The target, a bacterial PAS domain-containing protein, had the sequence MNPHKVTERTPMANDKTIDYALLHAFMDSLKDPFLFVDTNHIIRYMNKTARNHFKDGANLLNRSLLDCHNEHSRKIIIENLEAFKNGEDERLIHNTEKKRLFMRAVRDADGQLIGYYERYEPPQPGIRLGNISAAKTED

The starting design, a 64-residue minibinder, had the sequence MSSSESDDREFAEIVAEMRKASDSELRLFGSIAAAMGRHMSEEEKRLALEYLPEVRKALREQRQ

Predicted structure:
């Protein structure tokens, strides 16, 4: 006899089980898009900001992130994941006068790489755009 | 001042509990929270800490 089901996602009201709605509400309160991708490049979680931000965002869950990018970007994403497998935790992937984006590794409690997300930062005053091709400046 | 160091310790403790949960979704969010931790704003950390004690309580009750 199997005493429990492992697929439950809808806790009863006043149940002592964890209320995932509150956890998702916190993630939806973030002003930046949040998108978690596993080590096979499959999108496994998106907050509301991400669904509204990305083209066709409502249909991206469980699809490959690589399919949303051209060959150049795919190569960078793949290389950065390899760097994370070798112990790096973050790589700069976009640096413009309007924003900075990083790929950032996510590791489980045992330290195993389980995926990554994009971390947003505002541009830094006075930082030269250095060794990357400068992105087009936009108002 | 006081909010960053004390909040960081409390946040890390709750996240460590989530990462040991039997539920795989809790483990995933615990690992995401661990990755985000130092880059969250102080307001975001305070808000997250309001949700995470309910998680800790539920985890403790599941161990019975």
């Amino acid at each position: 006899m199997n005493p429990h089901k492992v697929t439950e996602r809808t806790p009863m009201a006043n149940d002592k089980t964890i209320d995932y709605a509150l956890l998702h509400a916190f993630m939806d309160s973030l002003k930046d898009p949040f998108l978690f991708v596993d080590t096979n490049h499959i999108i496994r979680y998106m907050n509301k900001t991400a669904r509204n931000h990305f083209k066709d965002g409502a249909n991206l869950l469980n699809r490959s992130l690589l399919d949303c990018h051209n060959e150049h970007s795919r190569k960078i994403i793949i290389e950065n994941l390899e760097a994370f497998k070798n112990g790096e935790d973050e790589r700069l992937i976009h640096n413009t006068e309007k924003k900075r984006l990083f790929m950032r590794a996510v590791r489980d409690a045992d330290g195993q790489l389980i995926g990554y997300y994009e971390r947003y930062e505002p541009p830094q005053p006075g930082i030269r755009l250095g060794n990357i091709s400068a992105a087009k400046t936009e108002d | 001042m006081s909010s960053s160091e004390s909040d960081d310790r409390e946040f890390a403790e709750i996240v460590a509990e989530m990462r040991k949960a039997s539920d795989s979704e809790l483990r995933l969010f615990g690992s995401i929270a661990a990755a985000m931790g130092r880059h969250m704003s102080e307001e975001e950390k305070r808000l997250a800490l309001e949700y995470l004690p309910e998680v800790r309580k539920a985890l403790r009750e599941q161990r019975q």

The site combined a helical stretch of the target (Y20, L22, L23, F26, M27) with strands carrying F34, F36, Y45, R104, V106, Y117 and R119. The binder's second helix lay against both, while its third met L22, F26 and L30. All structures and binding outcomes were computed, and none was measured. Each step changed one binder residue in the incumbent, the best design up to that point.

## Step 1: Y51W

Y51, in the third helix, rested against target L22 and F26. The predicted outcome of Y51W was no real change in binding, and the incumbent stayed. Tryptophan kept these contacts and reached target A25, suggesting that either aromatic ring served here.

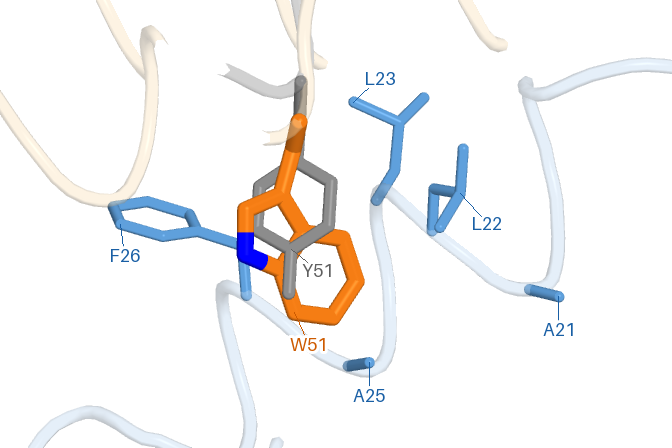
Y51W beside target L22, A25 and F26, with the old side chain gray, the new one orange and target residues blue. Here and below, any dashes link polar atoms that lie close in one sampled model; some don't hold up in repeat predictions, and the text doesn't count them.

## Step 2: A33F

A33, in the second helix, had no persistent contact with the target. Modelling marked A33F as a probable improvement, and it became the incumbent. Phenylalanine nestled against target L23, F26 and M27, probably covering a hydrophobic patch that alanine was too short to reach.

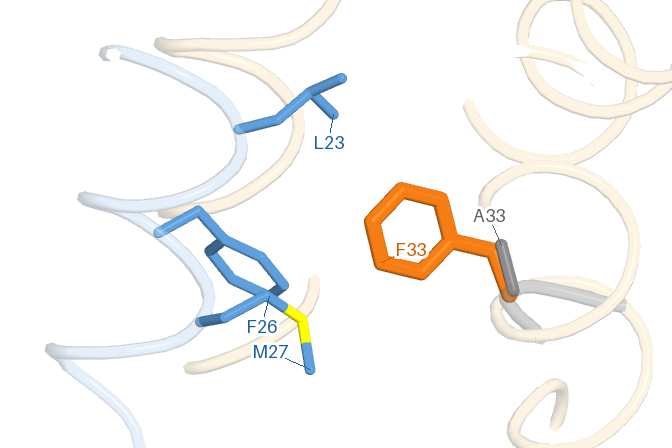
A33F with target L23, F26 and M27.

## Step 3: A35S

A35, in the second helix, touched target V106 and hydrogen-bonded through its backbone to R104. Carrying A35S, the modelled complex appeared as stable as the incumbent, so alanine remained. Serine added hydrogen bonds to target R104 and the A105 backbone, which may only have repaid the cost of taking its hydroxyl out of water.

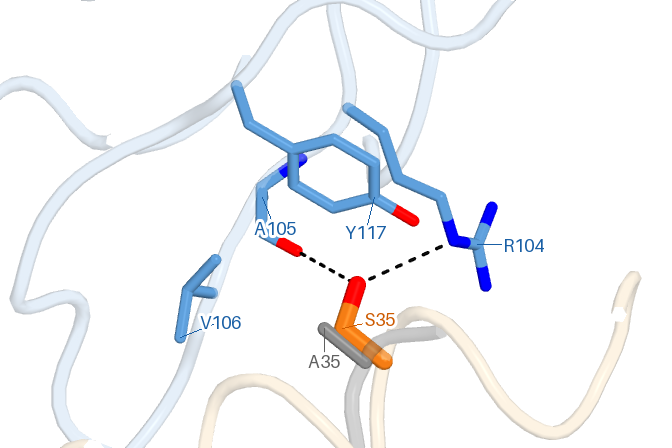
A35S with target R104, A105, V106 and Y117.

## Step 4: A58Q

A58, in the third helix, made no lasting target contact. The computed outcome of A58Q was a gain in binding, and it was carried forward. Glutamine hydrogen-bonded to the backbone of target D19, and binder Q62 settled against I18. The longer polar side chain plausibly anchored this end of the helix to the target loop.

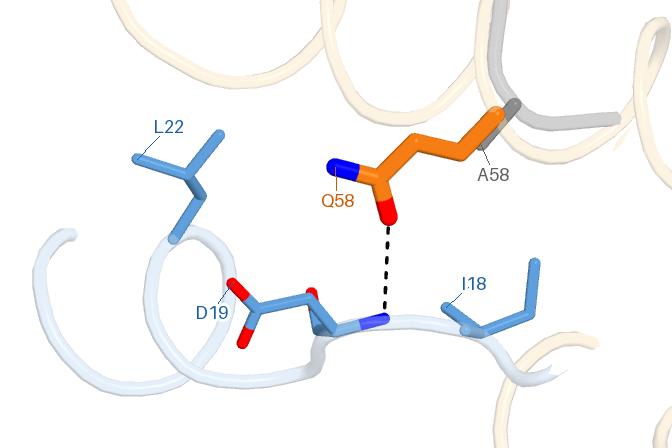
A58Q with target I18, D19 and L22.

## Step 5: Q62A

Q62, near the binder's C-terminus, touched target I18 and hydrogen-bonded to the K16 backbone. Q62A was a probable wash in the prediction and was not kept. Alanine gave up both interactions, implying that they contributed little.

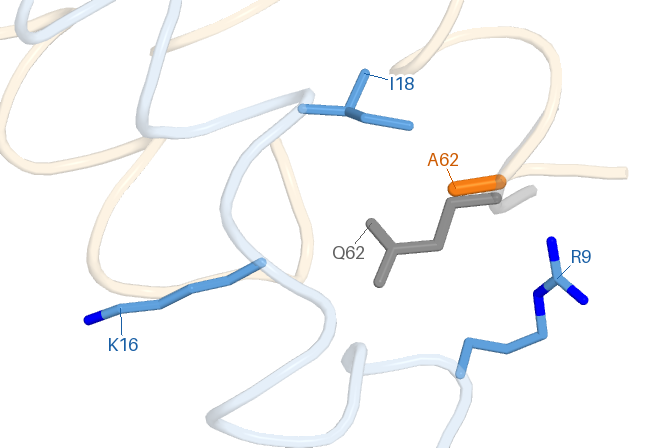
Q62A with target R9, K16 and I18.

## Step 6: F33Q

F33, in the second helix, lay against target L23, F26 and M27. With F33Q, the complex was predicted to be far less stable, and phenylalanine stayed. The variant could not be placed reliably on the target, so its contacts were unknown. A polar amide presumably suited this hydrophobic patch poorly.

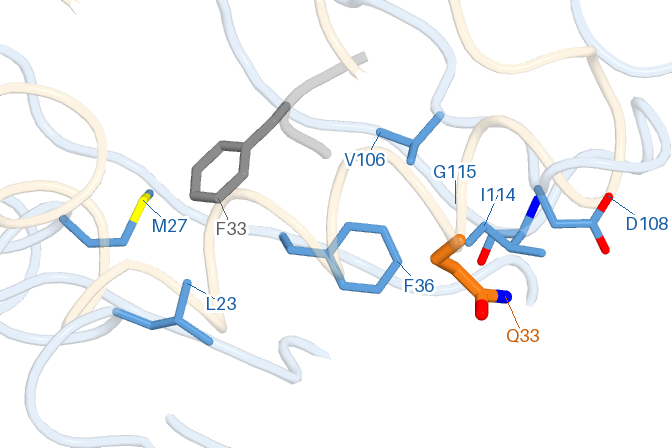
F33Q laid onto the earlier design's pose, with target residues including L23, M27, F36 and V106.

## Step 7: E25I

E25, early in the second helix, leaned on target Y20 and hydrogen-bonded to H24. E25I brought a predicted gain in binding and became the incumbent. Isoleucine kept only the Y20 contact. Elsewhere, binder M36 reached target F34, while binder L26 left Y20 and binder F29 left M27. A nonpolar neighbor probably suited the tyrosine ring better than a carboxylate, although the repacking may also have mattered.

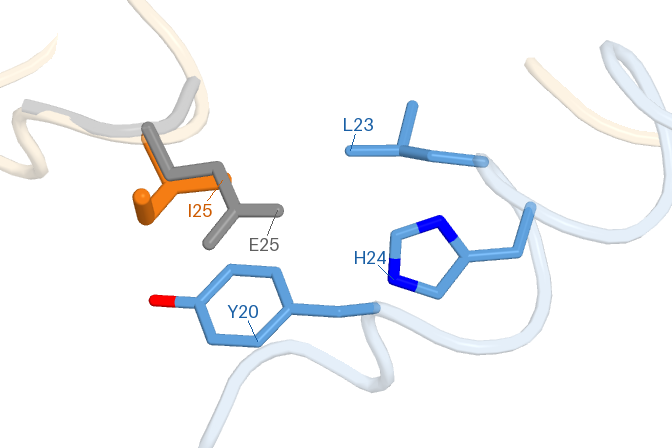
E25I with target Y20, L23 and H24.

## Step 8: E61A

E61, late in the third helix, only grazed target K16. The calculation made E61A a probable wash, and it was set aside. Alanine was equally marginal, and new contacts from binder Q62 and Q64 to K16 brought no evident benefit.

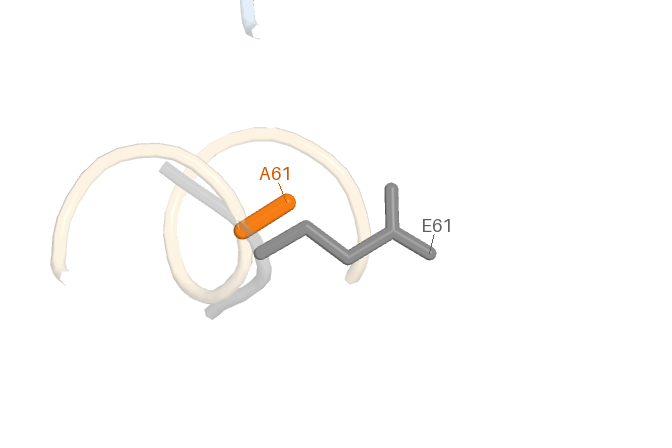
E61A, with no target residue close enough to be drawn.

## Step 9: K20R

Binder K20, in the first helix, had no regular partner on the target. Carrying K20R, the modelled complex appeared as stable as the incumbent, which was retained. Arginine found no partner either, although binder H39 formed a hydrogen bond to target R119. Exchanging positive residues outside the interface probably mattered little.

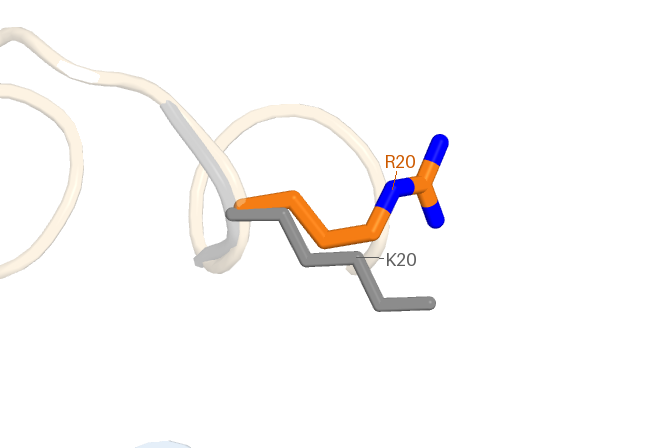
K20R, with no target residue near enough to be shown.

## Step 10: L52F

L52, in the third helix, brushed target L23. The predicted outcome of L52F was a large loss of binding, and it was rejected. Phenylalanine reached target L23 and F26, and binder L26 and F29 regained their earlier contacts. However, binder M36 lost target F34 and binder V55 lost L22. The ring may have been too bulky, disturbing the packing around it.

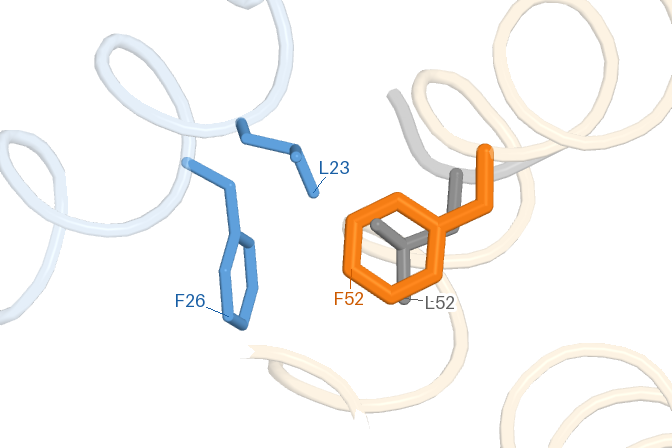
L52F with target L23 and F26.

## Step 11: Q62A

In the current incumbent, Q62 rested on target I18. Tried in this background, Q62A was again a probable wash by computation, and glutamine stayed. Alanine merely skimmed target K16, further suggesting that the I18 contact was dispensable.

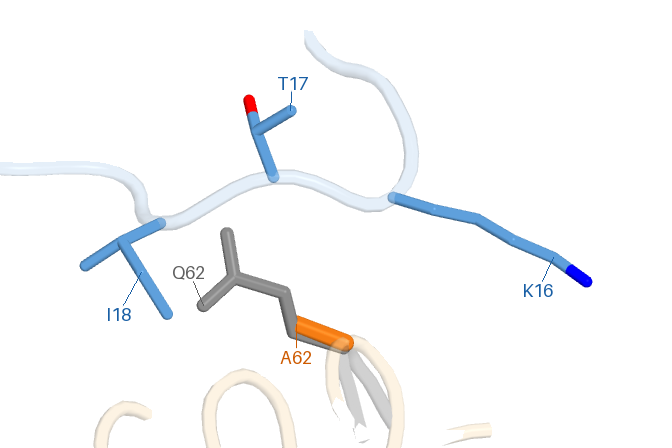
Q62A with target K16, T17 and I18.

## Step 12: A35S

A35 still met target R104 and V106 when A35S was revisited. The predicted complex appeared as stable as the incumbent, and the change was dropped. Serine repeated its earlier hydrogen bonds, and the backbones of binder S35 and M36 now bonded to target Y117. These polar contacts again seemed to offer no net advantage.

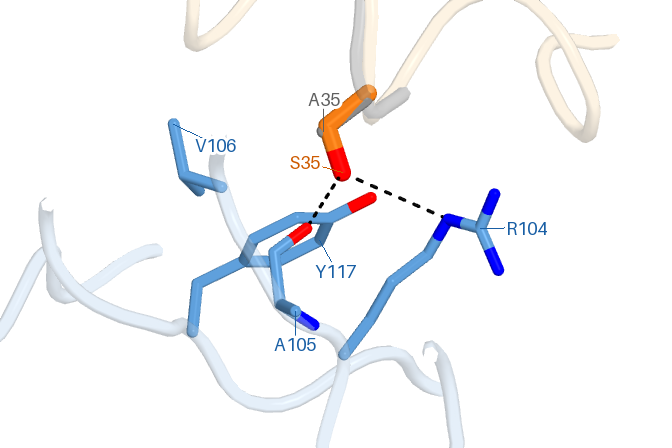
A35S beside target R104, A105, V106 and Y117.

## Step 13: E44S

E44, early in the third helix, lay on target L30, near the like charge of D32. The computed outcome of E44S was a large loss of binding, so glutamate remained. Serine removed the charge but scarcely reached target F26 and L30, and binder V55 lost L22. Glutamate's packing and greater helix propensity probably outweighed any repulsion.

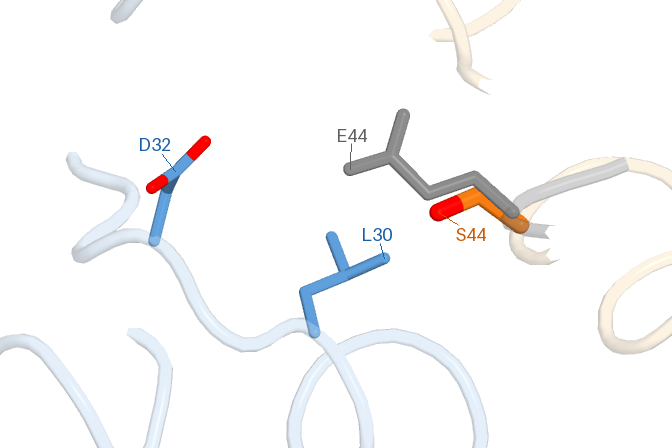
E44S with target L30 and D32.

## Step 14: A48F

A48, in the third helix, sat against target F26. Modelling marked A48F as a probable impairment, and it was discarded. Phenylalanine still touched F26 and contacts formed around target I18, Y20 and M27, but binder V55 lost target L22 and L23. The larger side chain may have wedged the helix away.

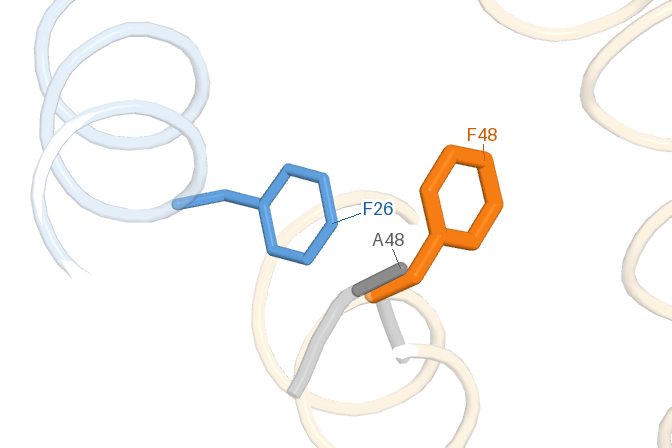
A48F with target F26.

## Step 15: Q62L

Q62L replaced the glutamine that rested on target I18. The modelled complex appeared as stable as the incumbent, which stayed. Leucine touched both K16 and I18 on the target, but this peripheral position seemed indifferent to the side chains tried.

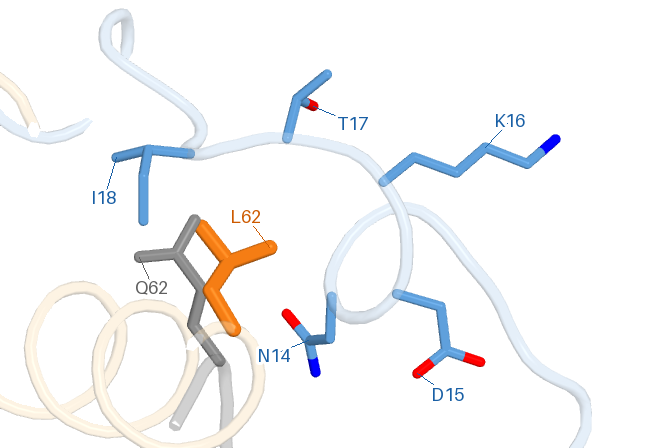
Q62L with target K16, T17 and I18.

## Step 16: D23R

Binder D23, in the loop before the second helix, packed against and hydrogen-bonded to target Y20. D23R gave a large predicted loss of binding and was rejected. Arginine kept the hydrogen bond but not the packing, and binder Q62 left target I18. These shifts hardly explained so large an effect. Aspartate may also have stabilized the start of the helix, a role that arginine fills poorly.

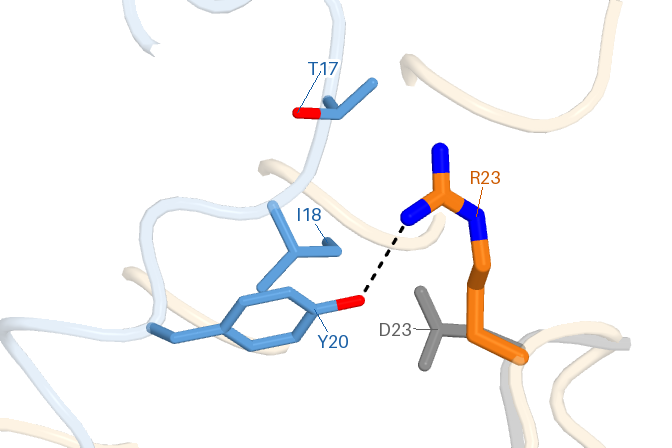
D23R with target T17, I18 and Y20.

## The final design

The best design carried A33F+A58Q+E25I and was predicted to bind far better than the start, with a confidently modelled interface. Its sequence was MSSSESDDREFAEIVAEMRKASDSILRLFGSIFAAMGRHMSEEEKRLALEYLPEVRKQLREQRQ

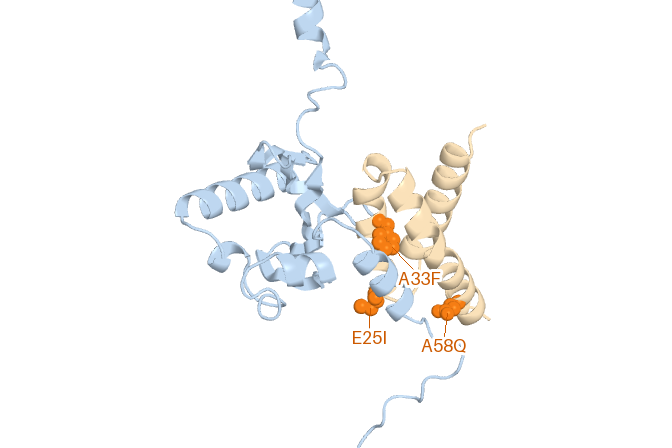
The final complex, with the target pale blue, the binder pale orange and the side chains that differ from the start as orange spheres.

## What the target wanted from a binder

The predictions favored hydrophobic cover for the target's helical face: phenylalanine at binder position 33 against L23, F26 and M27, isoleucine at 25 against Y20, and an aromatic ring at 51 against L22 and F26. Among polar binder residues, they favored glutamine at 58 for the target's D19 backbone, aspartate at 23 beside Y20, and glutamate at 44 over L30.

Binder L28, F29, I32 and M36 covered the target's strands, and R19 and S31 bonded to the backbone around target R107, although none of these was varied. Alanine and serine served equally at binder position 35, and the changes at 20, 61 and 62 made no real predicted difference.

The predictions argued against glutamine at binder position 33, phenylalanine at 48 or 52, serine at 44 and arginine at 23. They favored filling vacant space with matching chemistry while preserving the existing packing, since additional contacts alone did not ensure better computed binding.